Mutations in an antibody Fv against a Gnk2-homologous domain

The binder covers an acidic loop and the adjoining helix of a Gnk2-homologous domain-containing protein from Amygdaloideae. No experimental measurements are used, so all structures and binding effects are computed predictions.

Target sequence: MFYMWNVQEVDDPMPFNAKVKELLSGLSTKASSNPKFYATGELELSSSETLYALTQCTWDLSSSNCKKCLDNAISELPNCCDAKRGGRVVGGSCNFRYELYPIVDP

Starting Fv: VH: QVQLQESGPELVKPGASVKISCKASGYTFTKHYMSWVKQSNGKSLEWIGIIYPKSGITNYNQKFKGKATLTVDQASSTAYMQLNSLTSEDSAVYYCVRILYSGGGQEYWGQGTTLTVSS VL: DIVLTQSPSSIYASLGERVTLTCKASQDVFKDLNWFQQKPGKSPKTLIYRAKNLADGVPSRFSGGGSGQDYSLTISSLEFEDIGIYYCLQTYTYPLTFGGGTRLEIK

Numbering is sequential along each chain. The target loop presents Glu9, Asp11 and Asp12, mainly to the heavy chain. The helix begins with Pro13 and Met14 and continues to Ala18, Lys21 and Ser25 under the light chain. Each design is compared with the parent, the best sequence so far.

The first design is heavy-chain Y33W/I57L. Tyr33 hydrogen-bonds to target Asp12 and the Met14 backbone and lies against Pro13 and Met14, while Ile57 contacts Asp11 and Asp12. For this variant, the predicted strength of binding shrinks sharply. No reliable complex emerges. Tryptophan is bulkier and lacks the hydroxyl, which may matter, but its effect cannot be separated from that of leucine.

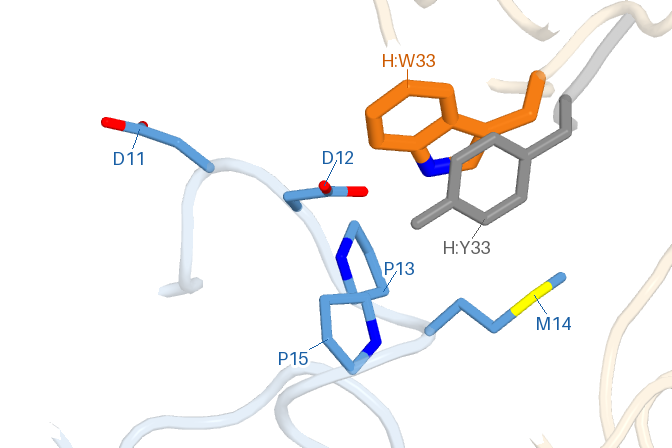
Heavy-chain Y33W overlaid on the parent pose near target Asp12 and Met14, with the old side chain gray, the new one orange and target residues blue. Each close-up shows one of several predicted models, with close polar atoms joined by dashes; only those that persist from model to model count as bonds in the text.

In light-chain Y92G/L96V, Tyr92 rests on target Ala18 and Lys21 and hydrogen-bonds to the Ala18 backbone, and Leu96 contacts Met14. Modelled binding goes down steeply. The Fv sits differently, with Gly92 grazing target Arg88 and Val96 making no lasting contact. Shrinking both side chains probably removes support against the helix.

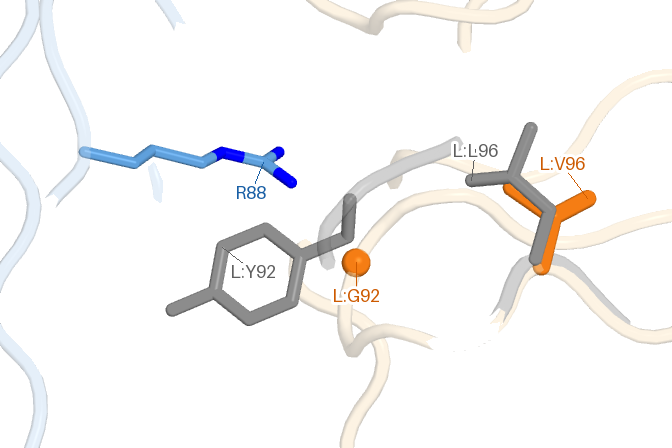
Light-chain Y92G/L96V near target Arg88, with the parent overlaid on the new pose.

Heavy-chain Y52D/Y101F alters residues that both touch target Pro13, with Tyr101 also reaching Ala83. Predicted binding to the target is much lower, and the placement of the Fv is uncertain. Asp52 would put negative charge near the acidic loop, a plausible but unisolated cause.

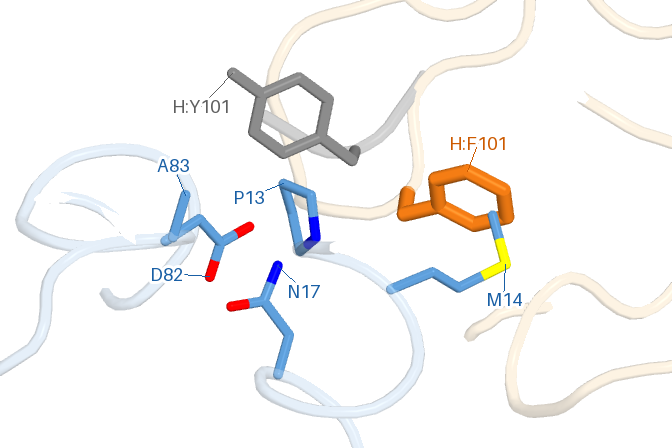
Heavy-chain Y101F overlaid on the parent pose near target Pro13 and Ala83.

Heavy-chain S55T/L100G is combined with light-chain D32E/Y92F. Ser55 hydrogen-bonds to the target Asp11 backbone, and Leu100 has no stable contact. Asp32 forms a salt bridge with target Lys21, beside Tyr92 on Ala18 and Lys21. The computed effect is a probable improvement, and this design becomes the parent.

Thr55 and Glu32 preserve their predecessors' interactions, and Gly100 stays off the target. Phe92 gives up the backbone hydrogen bond, but both it and light-chain Phe30 now reach target Glu22. Heavy-chain Tyr101 loses Ala83, and light-chain Leu96 loses Met14. Broader aromatic coverage of the helix may help, although no single mutation can be credited.

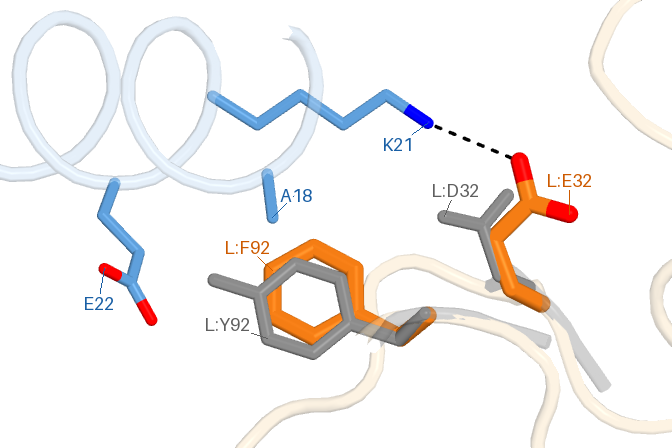
Light-chain Y92F/D32E beside target Ala18, Lys21 and Glu22.

The next design joins heavy-chain I57T/I99S to light-chain T91P/Y94L. Ile57 contacts target Asp11 and Asp12, while Ile99 and Thr91 only brush Met14. Tyr94 hydrogen-bonds to Asp12 and covers Met14 and Pro15. The expected strength of binding falls greatly, leaving no dependable pose. Loss of the tyrosine hydroxyl and a proline constraint on the loop are both possible causes.

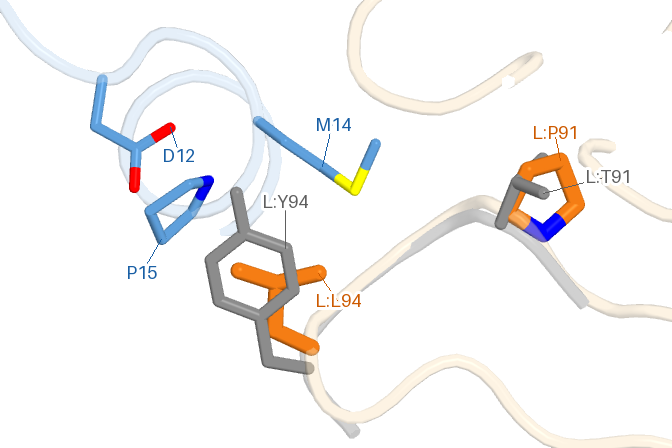
Light-chain Y94L/T91P overlaid on the parent pose near target Asp12, Met14 and Pro15.

Heavy-chain Y33W with light-chain Y94M replaces tyrosines that each hydrogen-bond to target Asp12 and contact Met14. Predicted binding drops substantially, and the complex cannot be modelled with confidence. Neither replacement has a hydroxyl, so the Asp12 carboxylate probably loses well-placed donors from both chains.

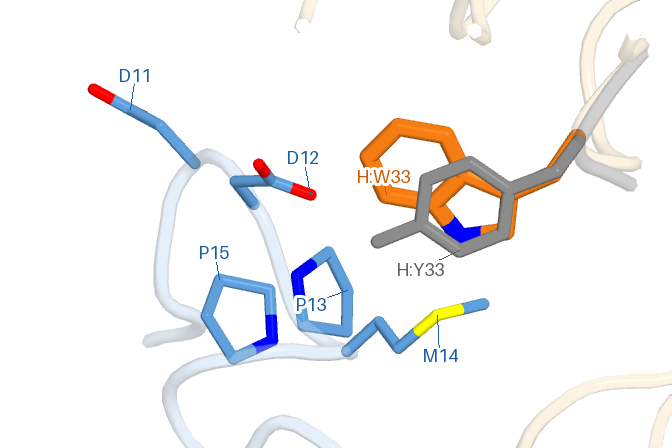
Heavy-chain Y33W overlaid on the parent pose near target Asp12, Pro13 and Met14.

Heavy-chain S102R accompanies light-chain F30S/E32P/T93S. In the parent, Ser102 hydrogen-bonds to target Asp82, Phe30 lies across Lys21, Glu22 and Ser25, Glu32 pairs with Lys21, and Thr93 skims Pro15 and Ala18. Computed binding to the target is far lower.

Arg102 forms salt bridges with target Glu9 and Asp82. However, the mutated light-chain residues make no persistent contact, and light-chain Phe92 also leaves the helix. The added charge pairs apparently cannot offset this loss.

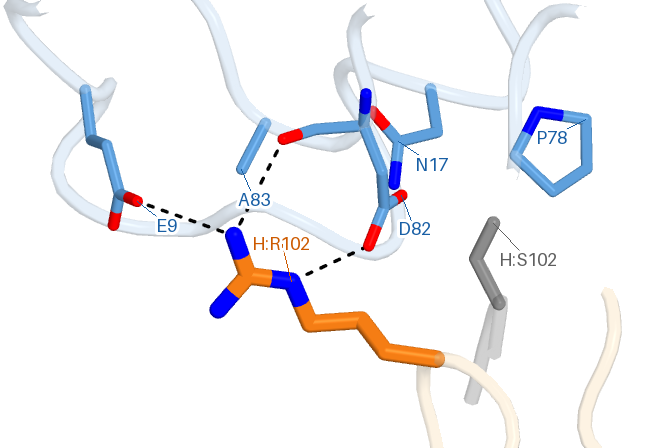
Heavy-chain S102R near target Glu9 and Asp82.

Another design pairs heavy-chain Y33N with light-chain R50Y. Tyr33 bonds to target Asp12 and the Met14 backbone, whereas Arg50 only grazes Pro78. The prediction is a probable major impairment, with no well-defined complex. Asparagine can donate hydrogen bonds but may be too short to stand in for tyrosine, and R50Y may also contribute.

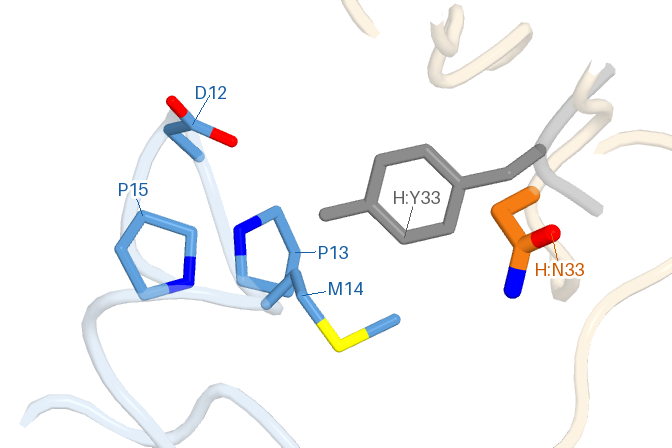
Heavy-chain Y33N near target Asp12 and Met14.

Heavy-chain I57V and light-chain Y94L both alter neighbors of target Asp12. Ile57 rests against it and Asp11, while Tyr94 hydrogen-bonds to it and covers Met14 and Pro15. For this variant, the modelled strength of binding shrinks.

Val57 retains its contacts, and Leu94 keeps Met14 and Pro15 but loses Asp12. Heavy-chain Asn59 now hydrogen-bonds to Asp12, apparently without making up the difference. Nonpolar contact alone thus seems insufficient at light-chain position 94.

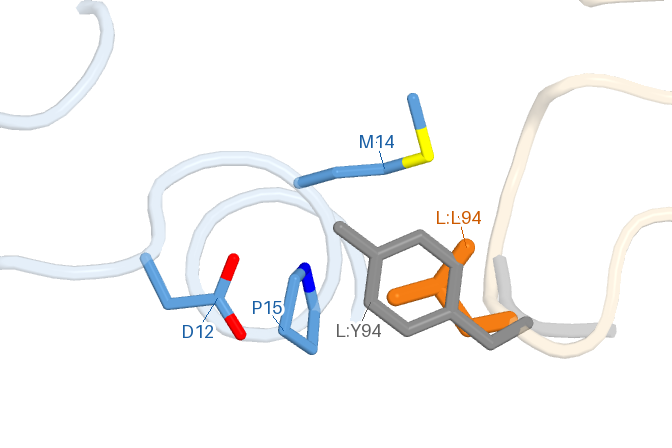
Light-chain Y94L beside target Asp12, Met14 and Pro15.

Heavy-chain T58I/G104L changes residues with no consistent target contact. Predicted binding goes up, and both mutations are carried forward. Neither new side chain engages the target, but heavy-chain Asn59 gains a hydrogen bond to Asp12, Ser102 gains one to Lys21, and Tyr101 regains Ala83. The mutations may act indirectly by adjusting the neighboring loops.

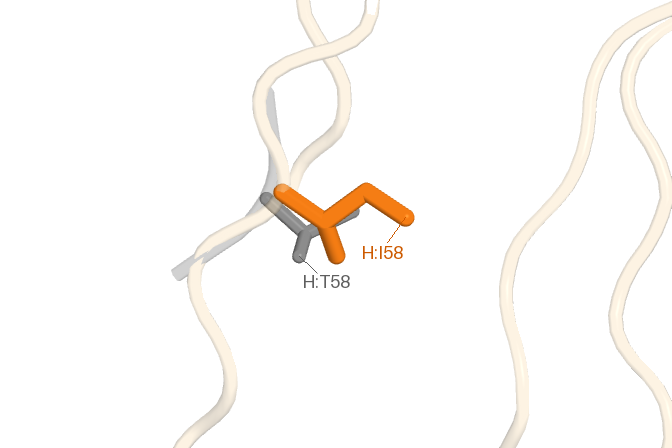
Heavy-chain T58I, with no target residue close enough to draw.

Heavy-chain K31N with light-chain V29I likewise involves residues that do not stably touch the target. Computed binding is higher, making this design the parent. The new residues also stay clear of the target. Heavy-chain Tyr101 shifts from Pro13 and Ala83 to Met14 and hydrogen-bonds to Asn17, while Ser102 loses its bond to Lys21. This exchange does not clearly explain the gain.

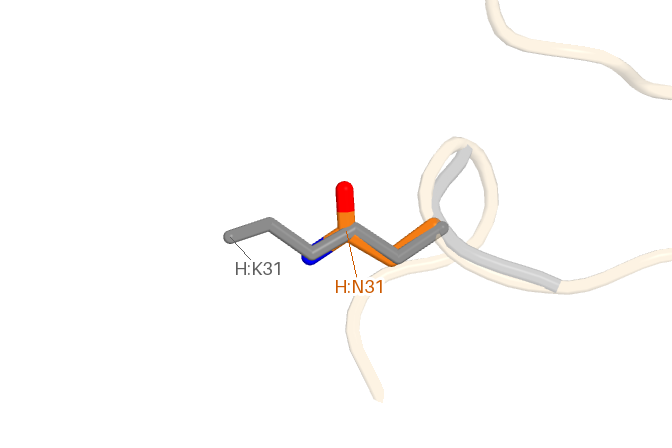
Heavy-chain K31N, with no target residue in drawing range.

Light-chain F30L/F92G replaces the rings on the target helix, where Phe30 covers Lys21, Glu22 and Ser25, and Phe92 covers Ala18, Lys21 and Glu22. A severe impairment is predicted.

Leu30 retains Lys21 and Glu22 and adds a backbone hydrogen bond to Lys21, but Gly92 only brushes Pro15 and Ala18. The heavy chain also loses its hydrogen bonds to Asn17 and Asp82. As with Y92G, removing the ring probably leaves the helix poorly covered.

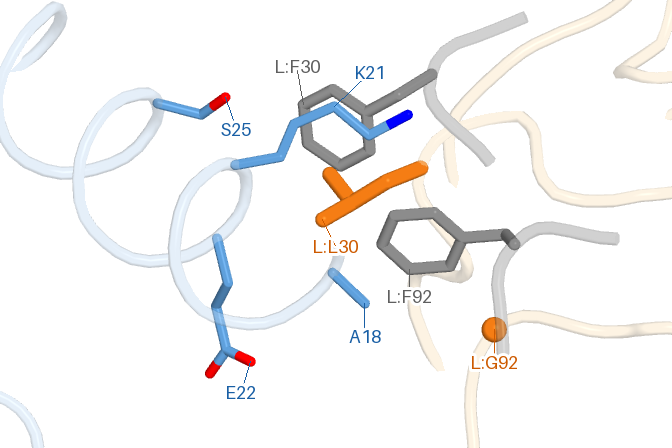
Light-chain F30L/F92G beside target Ala18, Lys21, Glu22 and Ser25.

In heavy-chain I57T/G100P, Ile57 lies against target Asp11 and Asp12, and Gly100 makes no lasting contact. The expected strength of binding declines. Thr57 keeps Asp12 and hydrogen-bonds to the Asp11 backbone. Heavy-chain Tyr101 moves from Met14 to Pro13 and Ala83, and now bonds to Asn17 through its backbone. Pro100 may distort this loop, though threonine could share the cost.

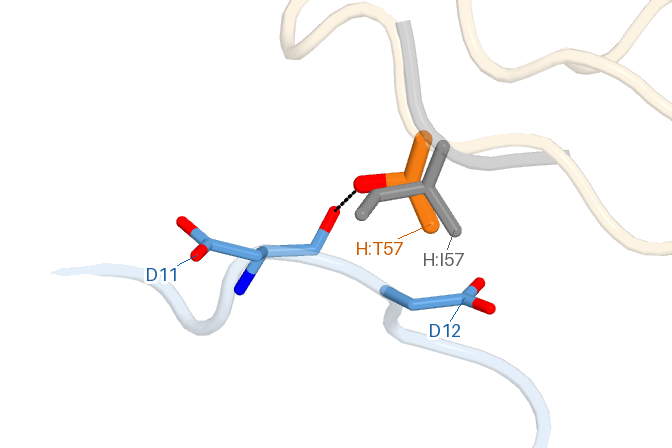
Heavy-chain I57T beside target Asp11 and Asp12.

Heavy-chain T55L/Y101D is combined with light-chain R50G/T93Y. Thr55 bonds to the target Asp11 backbone, and Tyr101 contacts Met14 and Asn17. Arg50 rests on Pro78, and Thr93 skims Met14 and Ala18. Modelled binding goes down markedly, and no credible pose results. Losing a hydroxyl at Asp11 and placing a carboxylate near Met14 and Asp82 could both be costly.

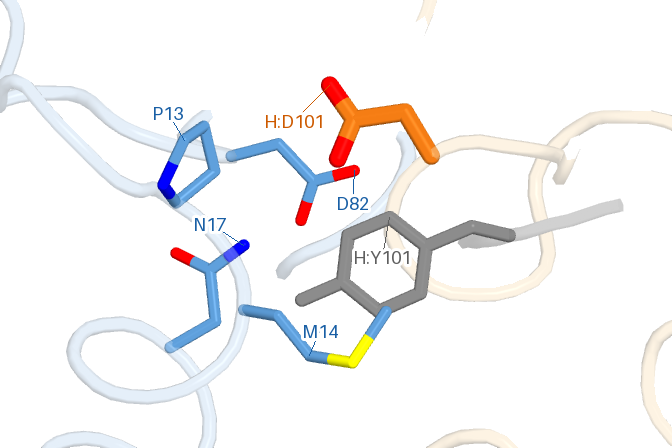
Heavy-chain Y101D overlaid on the parent pose near target Met14, Asn17 and Asp82.

Heavy-chain Y101L is paired with light-chain T91Y. Tyr101 lies on target Met14 and hydrogen-bonds to Asn17, while Thr91 makes marginal contact with Met14. Predicted binding to the target is much lower.

Leu101 touches only Pro13, and Tyr91 remains marginal. Heavy-chain Ser102 loses its bond to Asp82, and light-chain Phe92 loses Lys21. Leucine probably cannot match the combined ring and hydroxyl of tyrosine, although the bulk of Tyr91 may also interfere.

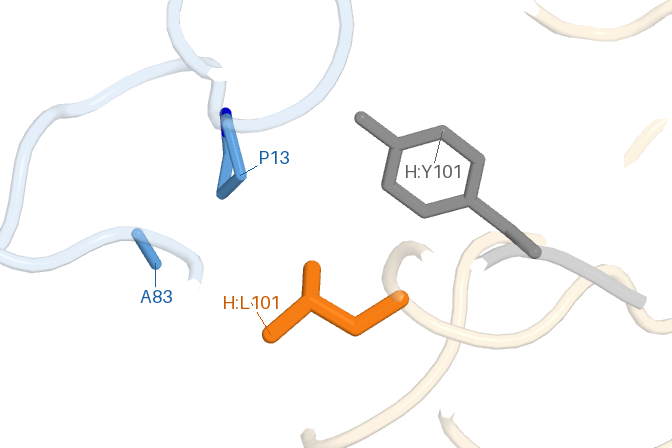
Heavy-chain Y101L near target Pro13 and Ala83, with the parent overlaid on the new pose.

In heavy-chain H32Y with light-chain F92L, His32 has no stable contact, and Phe92 spans target Ala18, Lys21 and Glu22. The computed effect is a probable impairment. Tyr32 stays off the target and Leu92 reaches only Ala18. Light-chain Phe30 loses Glu22, and heavy-chain Tyr101 trades Met14 and Asn17 for Pro13 and Ala83. A flat ring seems to cover this helix better than a branched side chain.

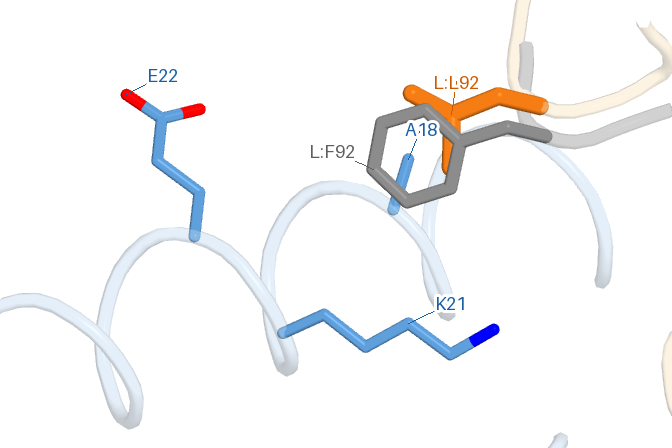
Light-chain F92L beside target Ala18, Lys21 and Glu22.

Light-chain T91V/Y94A changes Thr91, which grazes target Met14, and Tyr94, which bonds to Asp12 and covers Met14 and Pro15. The predicted strength of binding shrinks drastically, and the Fv has no reliable placement. Alanine offers neither a hydroxyl nor a broad surface, making it the likelier cause.

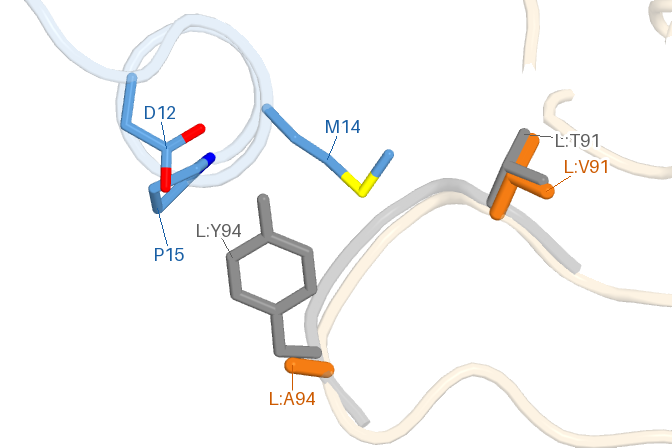
Light-chain Y94A/T91V overlaid on the parent pose near target Asp12, Met14 and Pro15.

The best design overall carries heavy-chain K31N/S55T/T58I/L100G/G104L and light-chain V29I/D32E/Y92F. Its interface is modelled with confidence, and it is predicted to bind far better than the starting Fv.

Final Fv: VH: QVQLQESGPELVKPGASVKISCKASGYTFTNHYMSWVKQSNGKSLEWIGIIYPKTGIINYNQKFKGKATLTVDQASSTAYMQLNSLTSEDSAVYYCVRIGYSGLGQEYWGQGTTLTVSS VL: DIVLTQSPSSIYASLGERVTLTCKASQDIFKELNWFQQKPGKSPKTLIYRAKNLADGVPSRFSGGGSGQDYSLTISSLEFEDIGIYYCLQTFTYPLTFGGGTRLEIK

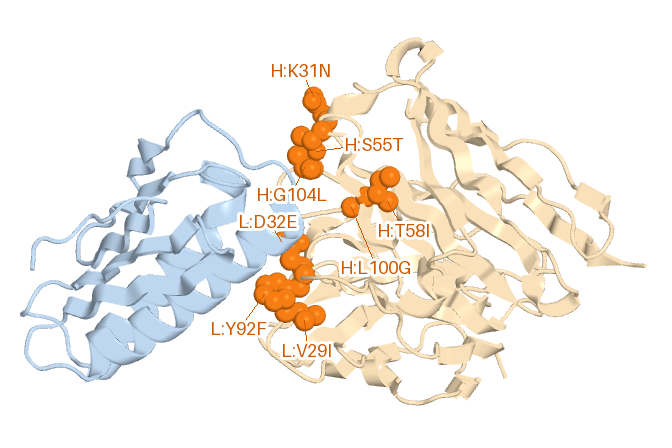
The final complex, with the target pale blue, the binder pale orange and side chains that differ from the start as orange spheres.

The predictions favor tyrosines at heavy-chain 33 and light-chain 94, whose hydroxyls reach target Asp12 while their rings cover Met14. Heavy-chain Tyr101 offers similar chemistry to Asn17 and Met14. Around the acidic loop, the favored heavy chain has a small hydroxyl residue at 55 for the Asp11 backbone, isoleucine at 57, Asn59 for Asp12 and Lys54 for Glu9. Tyr52 covers Pro13, and Ser102 bonds to Asp82. Along the helix, the models favor light-chain aromatic rings at 30 and 92, with no hydroxyl needed at 92, and a carboxylate at 32 for Lys21.

Because mutations occur in groups, these individual preferences remain inferences. The predictions argue against replacing the tyrosines around Asp12 and Met14, shrinking the rings on the helix, or adding acidic residues near the target's own. They favor preserving those contacts while exploring conservative substitutions and neighboring positions that do not touch the target.